Editing a nanobody against a phosphopantetheine-binding protein

The target is a phosphopantetheine-binding protein from Actinomyces israelii.

Target sequence: MKEAEVSELRAHAQKRFDLVGRVTEMLIDGLDLPDDPARVDPDQPLFGRGLELDSLDTLEIVSLIDEEYSVTLEDTPAAFGSINKIVDQLCDRRS

Starting nanobody, numbered sequentially along its chain: EVQLVESGGGLVQAGGSLRLSCVASGIFAGPVVMAWYRQPPGNERDWVATIRVRTTDYADSVKGRFTVSRDNAKNTLYLQMNSLEPEDTATYYCWDKFSDIWGQGTLVTVSS

Here is the predicted structure of the unmutated complex.
């Protein structure tokens, strides 16, 4: 792999890392969750046995994401499966 | 690379007001948890205020006089300082919790 391609991949990974980390921090802090944002697995389920969120938390998540990113999340289980699922929507819809 | 740039500092008479700004660049999500600190001349850096998603906390010495706010669309953090006193004289820094990056600081001098 060329050195320029490695640098570009590293920059892309750092942008995703930043987005994942800050979305995690926003949800933990904004929903007043006891979890440590640094210990949350971004593929971990948001609902049920994961972060133990419920359907009322869905409204708050939609509000936080819209306020911060001007993106309306789809209200589907796939859209709210994990931090990474939310971030995937943010990456796909920003343009 | 995350960069924070403070501005708005200057010389003000006691009882006056100033508004500081901290503009973040290199952040791909908006800033979430940020803080203001200050370093008085010849002293250590002291905590002033922290803004979180839903709450804001202040040091006792500034409560009721200082207000933190932010504009997430502009990645900008503000510190509104009212009823300034000479002991508020310091270099004011903003800090981003996620990146652990500090700004360069902006000097506030409050004359009696």

All structures and outcomes here are computed predictions, untested by experiment.

Q: The binder's Pro31 grazes target Arg22 and Glu68, its Val33 meets target Glu25, and its Phe98 rests against target Phe17, Gly21 and Arg22. Briefly, what do Pro31Thr, Val33Pro and Phe98Trp do to predicted binding?

A: They impair it, and no reliable pose emerges. Moving a proline may reshape CDR1. The starting nanobody remains the working design.

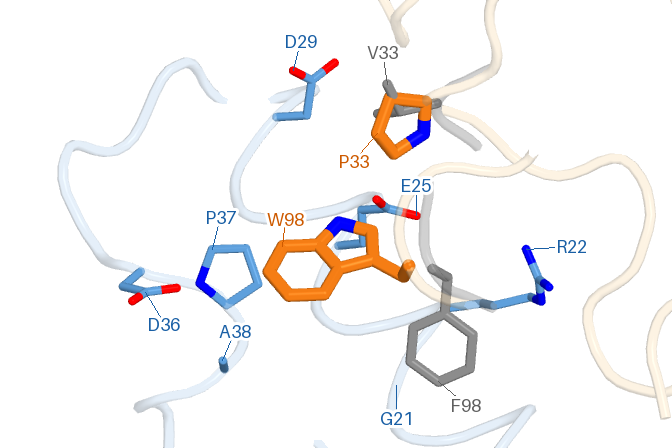
Phe98Trp and Val33Pro overlaid on the earlier pose near target Gly21, Arg22 and Glu25, with old side chains gray, new ones orange and target residues blue. In every panel, a dashed line is a polar contact in that particular model; a bond that most other predictions lack is treated as absent in the text.

Q: In CDR2, Arg52 forms a salt bridge with target Asp29, while CDR3's Phe98 covers target Gly21 and Arg22. Would Arg52Val with Phe98Leu change predicted binding?

A: Yes, it weakens, and the placement is uncertain. Valine cannot pair with a carboxylate and leucine offers no flat ring; either loss could matter.

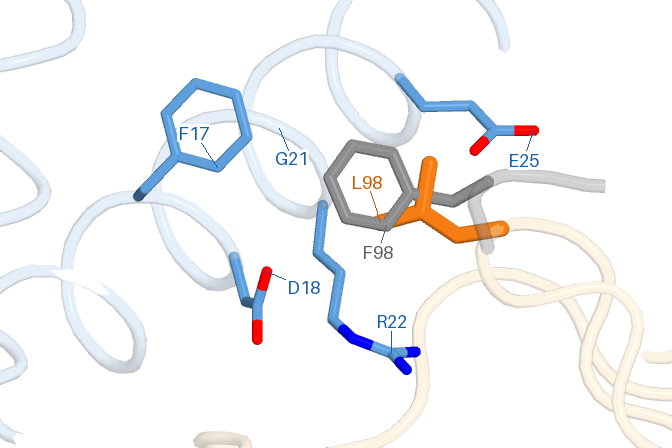
Phe98Leu near target Phe17, Gly21 and Arg22.

Q: The binder's Gly30 skims target Arg22 and Glu68, and its Val32 nestles against target Arg22, Glu25 and Met26. Is the Gly30Val, Val32Tyr mutant predicted to be better, worse or tied?

A: Far worse, with no dependable pose. Tyrosine may be too bulky for valine's place against the target helix.

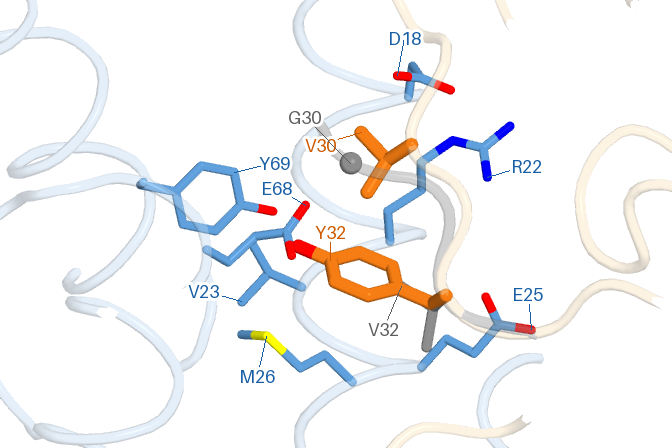
Val32Tyr and Gly30Val overlaid on the earlier pose near target Arg22, Glu25 and Met26.

Q: The binder's Phe28 contacts target Lys15 and Asp18, its Arg52 pairs with target Asp29, and its Lys97 brushes target Glu25. True or false: Phe28Gln, Arg52Ile and Lys97Ile leave predicted binding about equal?

A: False; it is much weaker, and the pose is unresolved. Removing two positive charges beside acidic target residues is a plausible cause.

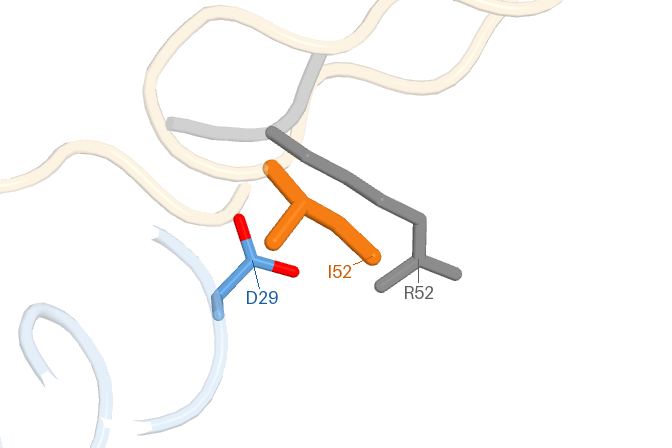
Arg52Ile overlaid on the earlier pose beside target Asp29.

Q: The binder's Ala29 tucks against target Leu19, Arg22 and Tyr69, its backbone hydrogen-bonded to target Asp18. Its Arg54 pairs with target Glu60, and its Phe98 covers target Gly21. How do Ala29Val, Arg54Lys and Phe98Met affect predicted binding?

A: They impair it severely, leaving no convincing pose. A branched side chain at 29 may push the backbone away from the target.

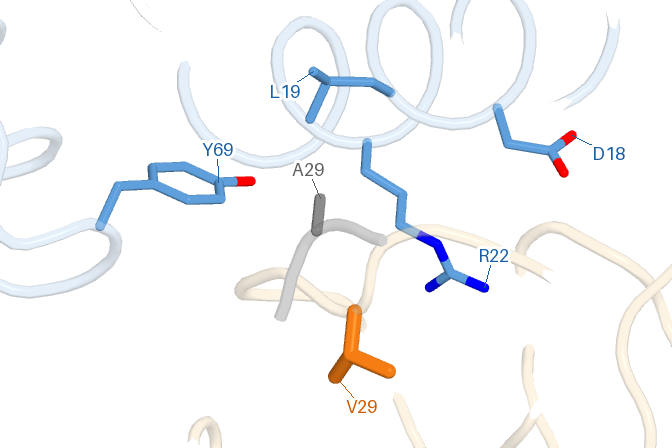
Ala29Val among target Asp18, Leu19, Arg22 and Tyr69.

Q: The binder's Phe28 lies against target Lys15 and Asp18, and its Val33 against target Glu25. Would Phe28Met with Val33Lys bind any differently in the model?

A: Yes, far more weakly, without a settled pose. Lysine might seem to suit the nearby glutamate, but any benefit fails to show in this pair.

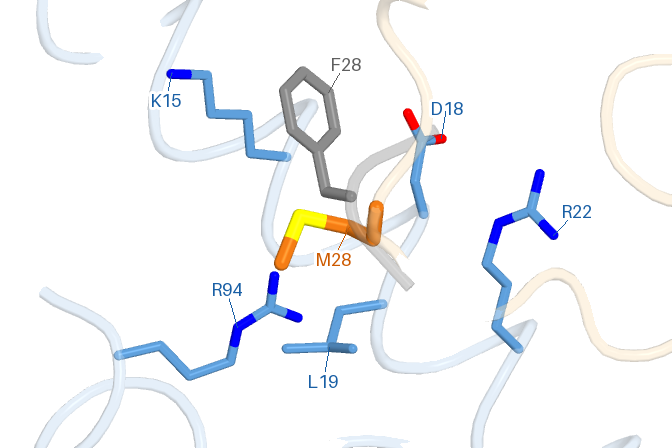
Phe28Met near target Lys15, Asp18 and Leu19.

Q: Neither Met34 in CDR1 nor Asp100 in CDR3 touches the target consistently. Better, worse or tie: what is predicted for Met34Ala with Asp100Asn?

A: Better, and this mutant becomes the working design. Neither new residue makes a lasting contact, but the binder's Phe28 trades target Lys15 and its backbone bond to Asp18 for target Leu19, Tyr69 and Leu90. The binder's Ile27 leaves target Arg22. The effect seems indirect, and the contacts do not establish its cause.

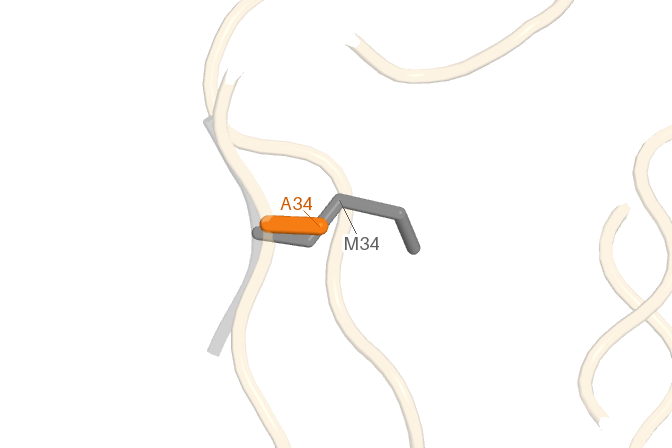
Met34Ala, with no target residue close enough to draw.

Q: The binder's Gly30 skims target Arg22 and Glu68, and its Val33 meets target Glu25 and Asp29. Its Val53 fits against target Met26, Asp29 and Gly30, with a backbone bond to that aspartate. True or false: Gly30Arg, Val33Leu and Val53Met make little predicted difference?

A: False; binding is predicted to be far worse, with no trustworthy pose. All three edits add bulk, possibly crowding a close fit.

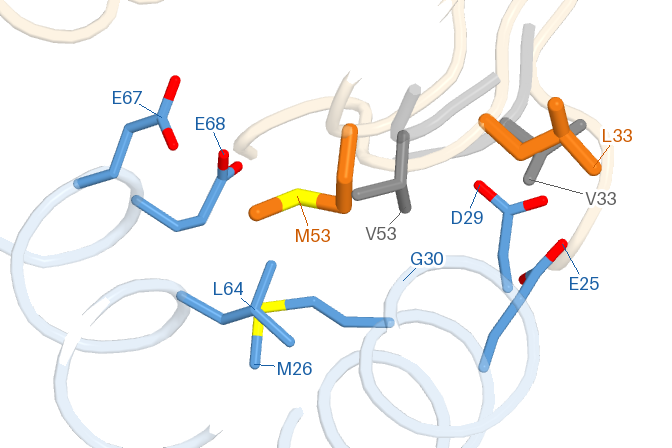
Val53Met and Val33Leu near target Glu25, Met26 and Asp29.

Q: The binder's Phe28 now touches target Leu19, Tyr69, Leu90 and Arg94, its Arg52 pairs with target Asp29, and its Phe98 covers target Asp18, Gly21 and Arg22. What do Phe28Gly, Arg52His and Phe98Trp do to predicted binding?

A: They improve it, and all three carry forward. Gly28 only grazes the target, His52 hydrogen-bonds to target Asp29, and Trp98 spans target Gly21, Arg22, Glu25, Pro37 and Ala38. The binder's Val32 gains contact with target Arg22, while its Asn72 loses a bond to target Glu67's backbone. The broader ring may help, though tryptophan also appeared in an earlier losing mutant.

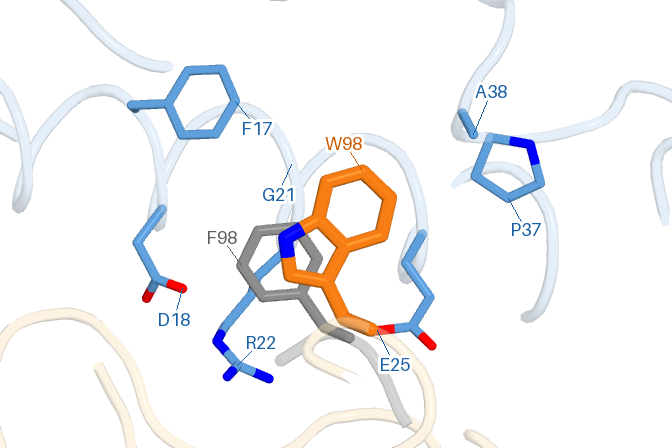
Phe98Trp near target Gly21, Arg22, Glu25, Pro37 and Ala38.

Q: The binder's Ile27 touches target Lys15, its Gly28 brushes target Lys15 and Asp18, and its Val53 sits against target Met26, Asp29 and Gly30. Would Ile27Gln, Gly28Ser and Val53Ile alter predicted binding?

A: Yes, it becomes much weaker, and the model cannot place the binder reliably. Even one extra carbon at 53 may be unwelcome, though the CDR1 edits could equally be responsible.

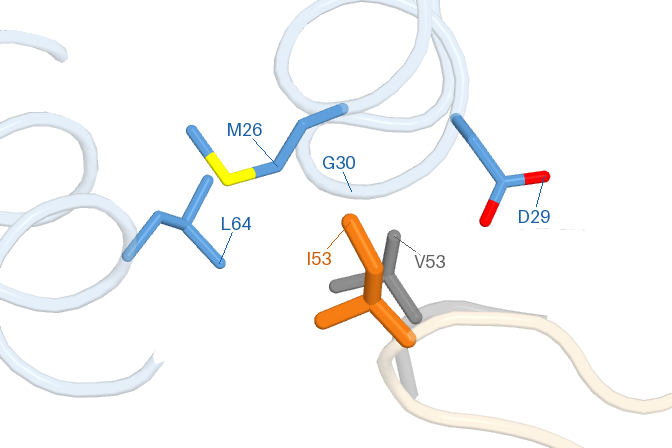
Val53Ile overlaid on the earlier pose near target Met26, Asp29 and Gly30.

Q: The binder's Gly28 lightly touches target Lys15 and Asp18, while its Gly30 and Ser99 graze target Arg22. Do Gly28Ile, Gly30Arg and Ser99Lys give a better, worse or tied prediction?

A: Far worse, with no clear pose. Two new positive charges near target Arg22 could be repelled.

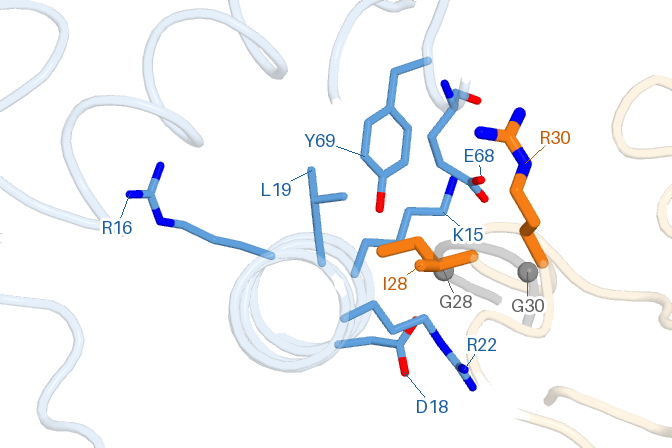
Gly30Arg and Gly28Ile overlaid on the earlier pose near target Lys15, Asp18 and Arg22.

Q: The binder's Gly30 skims target Arg22, its Asp96 forms a salt bridge with that arginine, and its His52 bonds to target Asp29. True or false: Gly30Gln, His52Glu and Asp96Glu leave predicted binding much the same?

A: False; it falls sharply, and the pose is uncertain. Glutamate at 52 would face a like charge, and the longer acid at 96 may misalign the bridge.

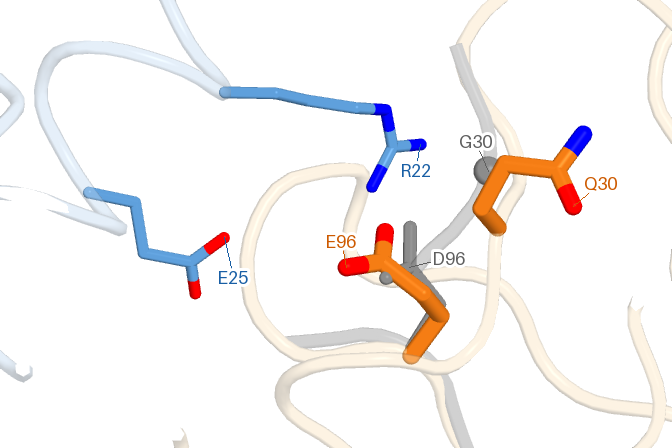
Gly30Gln and Asp96Glu overlaid on the earlier pose near target Arg22 and Glu25.

Q: The binder's Ile27 touches target Lys15, its Ala29 makes backbone bonds to target Asp18 and Arg22, and its Gly30 just reaches that arginine. How do Ile27Leu, Ala29Gly and Gly30His affect predicted binding?

A: They improve it, giving a new working design. Leu27 meets target Arg22 and bonds through its backbone to target Lys15. The backbones of Gly28 and Gly29 both bond to target Asp18. His30 rests against target Tyr69 and hydrogen-bonds to it and to target Glu68's backbone. Adjacent glycines probably let the loop hug the helix while histidine secures its far side.

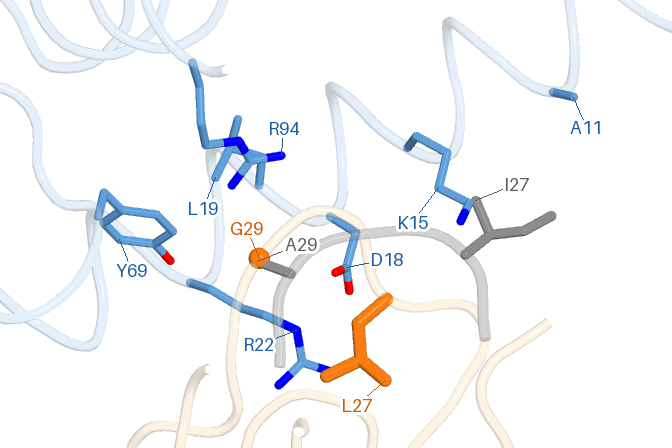
Ala29Gly and Ile27Leu near target Lys15, Asp18 and Arg22.

Q: The binder's Gly28 and Gly29 bond to target Asp18, the former also to target Arg94, and its Ser99 brushes target Arg22. Would Gly28Ala, Gly29Ser and Ser99Gly change predicted binding?

A: Yes, it is far weaker. Ala28 keeps the Asp18 bond and touches target Lys15 but loses Arg94. Ser29 and Gly99 make only glancing contacts, and the binder's His30 loses its backbone bond to target Tyr69, though it gains contact with Glu68. Even small side chains seem to disturb this loop.

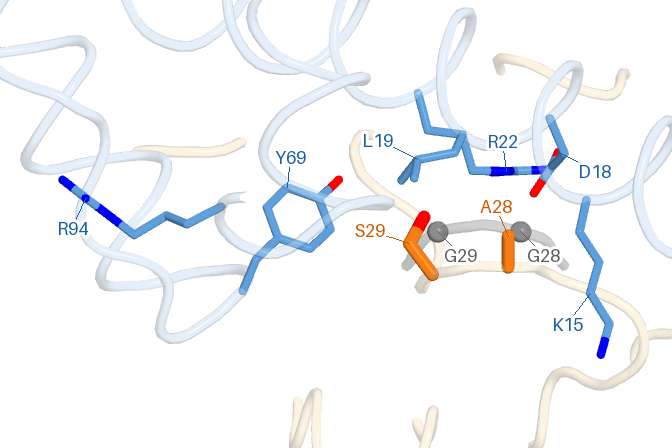
Gly28Ala and Gly29Ser near target Lys15, Asp18 and Arg94.

Q: The binder's Gly29 bonds to target Asp18, its Val32 fits against target Arg22, Glu25 and Met26, and its Asp96 pairs with that arginine. Are Gly29Ala, Val32Leu and Asp96Gln together predicted to be better, worse or tied?

A: Far worse, with no credible pose. Neutral glutamine cannot form the salt bridge, and the other two edits may add crowding.

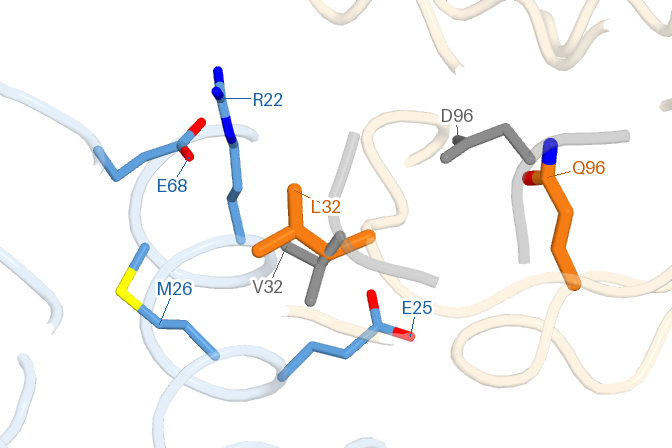
Val32Leu and Asp96Gln near target Arg22, Glu25 and Met26.

Q: The binder's Leu27 contacts target Lys15 and Arg22, and its Val32 target Arg22, Glu25 and Met26. True or false: the Leu27Ser, Val32Phe mutant is predicted to bind about as well as the working design?

A: False; it does far worse. Ser27 bonds to target Asp18, and Phe32 extends to target Glu68 and Tyr69. However, binder positions 28 to 30 lose backbone bonds to target Asp18 and Tyr69, and the binder's Asp96 lies near the like-charged target Glu25. The ring may gain its contacts by displacing the loop.

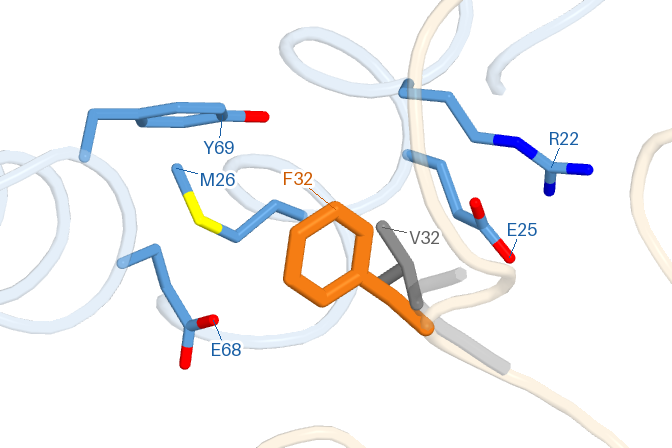
Val32Phe among target Arg22, Glu25, Met26, Glu68 and Tyr69.

Q: The binder's Gly26 grazes target Lys15, its Gly29 bonds to target Asp18, and its Arg54 forms salt bridges with target Glu60 and Glu67. What do Gly26Ser, Gly29Glu and Arg54Leu do to predicted binding?

A: They impair it greatly, and no firm pose is found. Leucine cannot make those bridges, and glutamate would put acid beside acid at target Asp18.

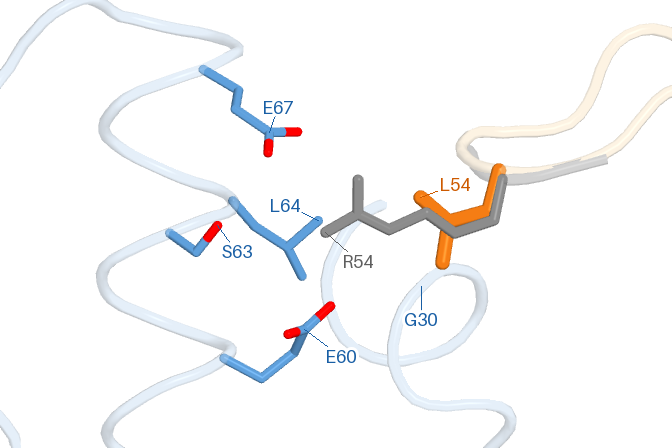
Arg54Leu overlaid on the earlier pose near target Glu60 and Glu67.

Q: The binder's Gly28 bonds to target Asp18 and Arg94, and its Trp98 stretches from target Gly21 to Pro37 and Ala38. Would restoring both starting residues, Gly28Phe and Trp98Phe, change predicted binding?

A: Yes, it is much weaker, and the pose shifts. Phe28 touches target Lys15 and keeps the Arg94 bond but loses Asp18. Phe98 no longer reaches target Glu25, Pro37 or Ala38, and the binder's His30 loses its backbone bond to target Tyr69. Either reversal could be responsible.

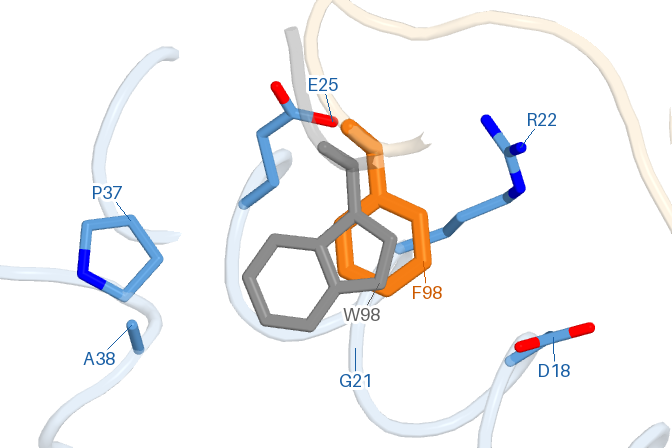
Trp98Phe near target Gly21, Arg22, Pro37 and Ala38.

The best design carries Ile27Leu, Phe28Gly, Ala29Gly, Gly30His, Met34Ala, Arg52His, Phe98Trp and Asp100Asn. It is predicted to bind far better than the start, with moderate confidence in its interface.

Final sequence: EVQLVESGGGLVQAGGSLRLSCVASGLGGHPVVAAWYRQPPGNERDWVATIHVRTTDYADSVKGRFTVSRDNAKNTLYLQMNSLEPEDTATYYCWDKWSNIWGQGTLVTVSS

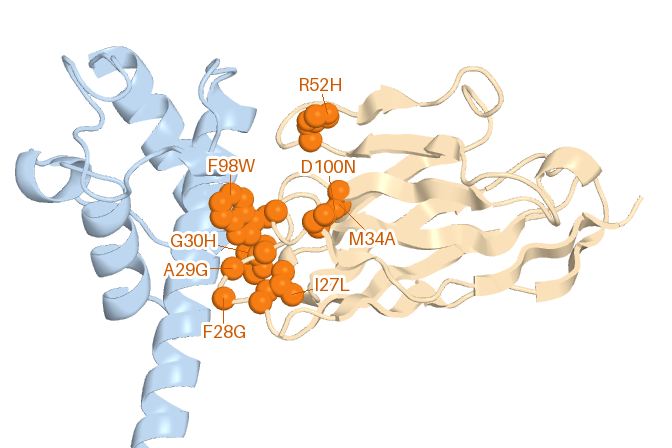
The whole final complex, with the target pale blue, the binder pale orange and side chains that differ from the start as orange spheres.

Because edits always came in groups, preferences at single positions are inferences. The predictions favor a close-fitting CDR1: leucine at 27, glycines at 28 and 29 presenting backbone to target Asp18, and histidine at 30 beside target Glu68 and Tyr69. They favor compact valines at 32, 33 and 53 along target Arg22 to Gly30, and a broad tryptophan at 98 reaching target Pro37 and Ala38.

For polar partners, they favor histidine at 52 facing target Asp29, arginine at 54 for target Glu60 and Glu67, and aspartate at 96 for target Arg22. They disfavor side chains on the paired glycines, extra bulk at the valines, loss of those polar partners, and like charges facing each other.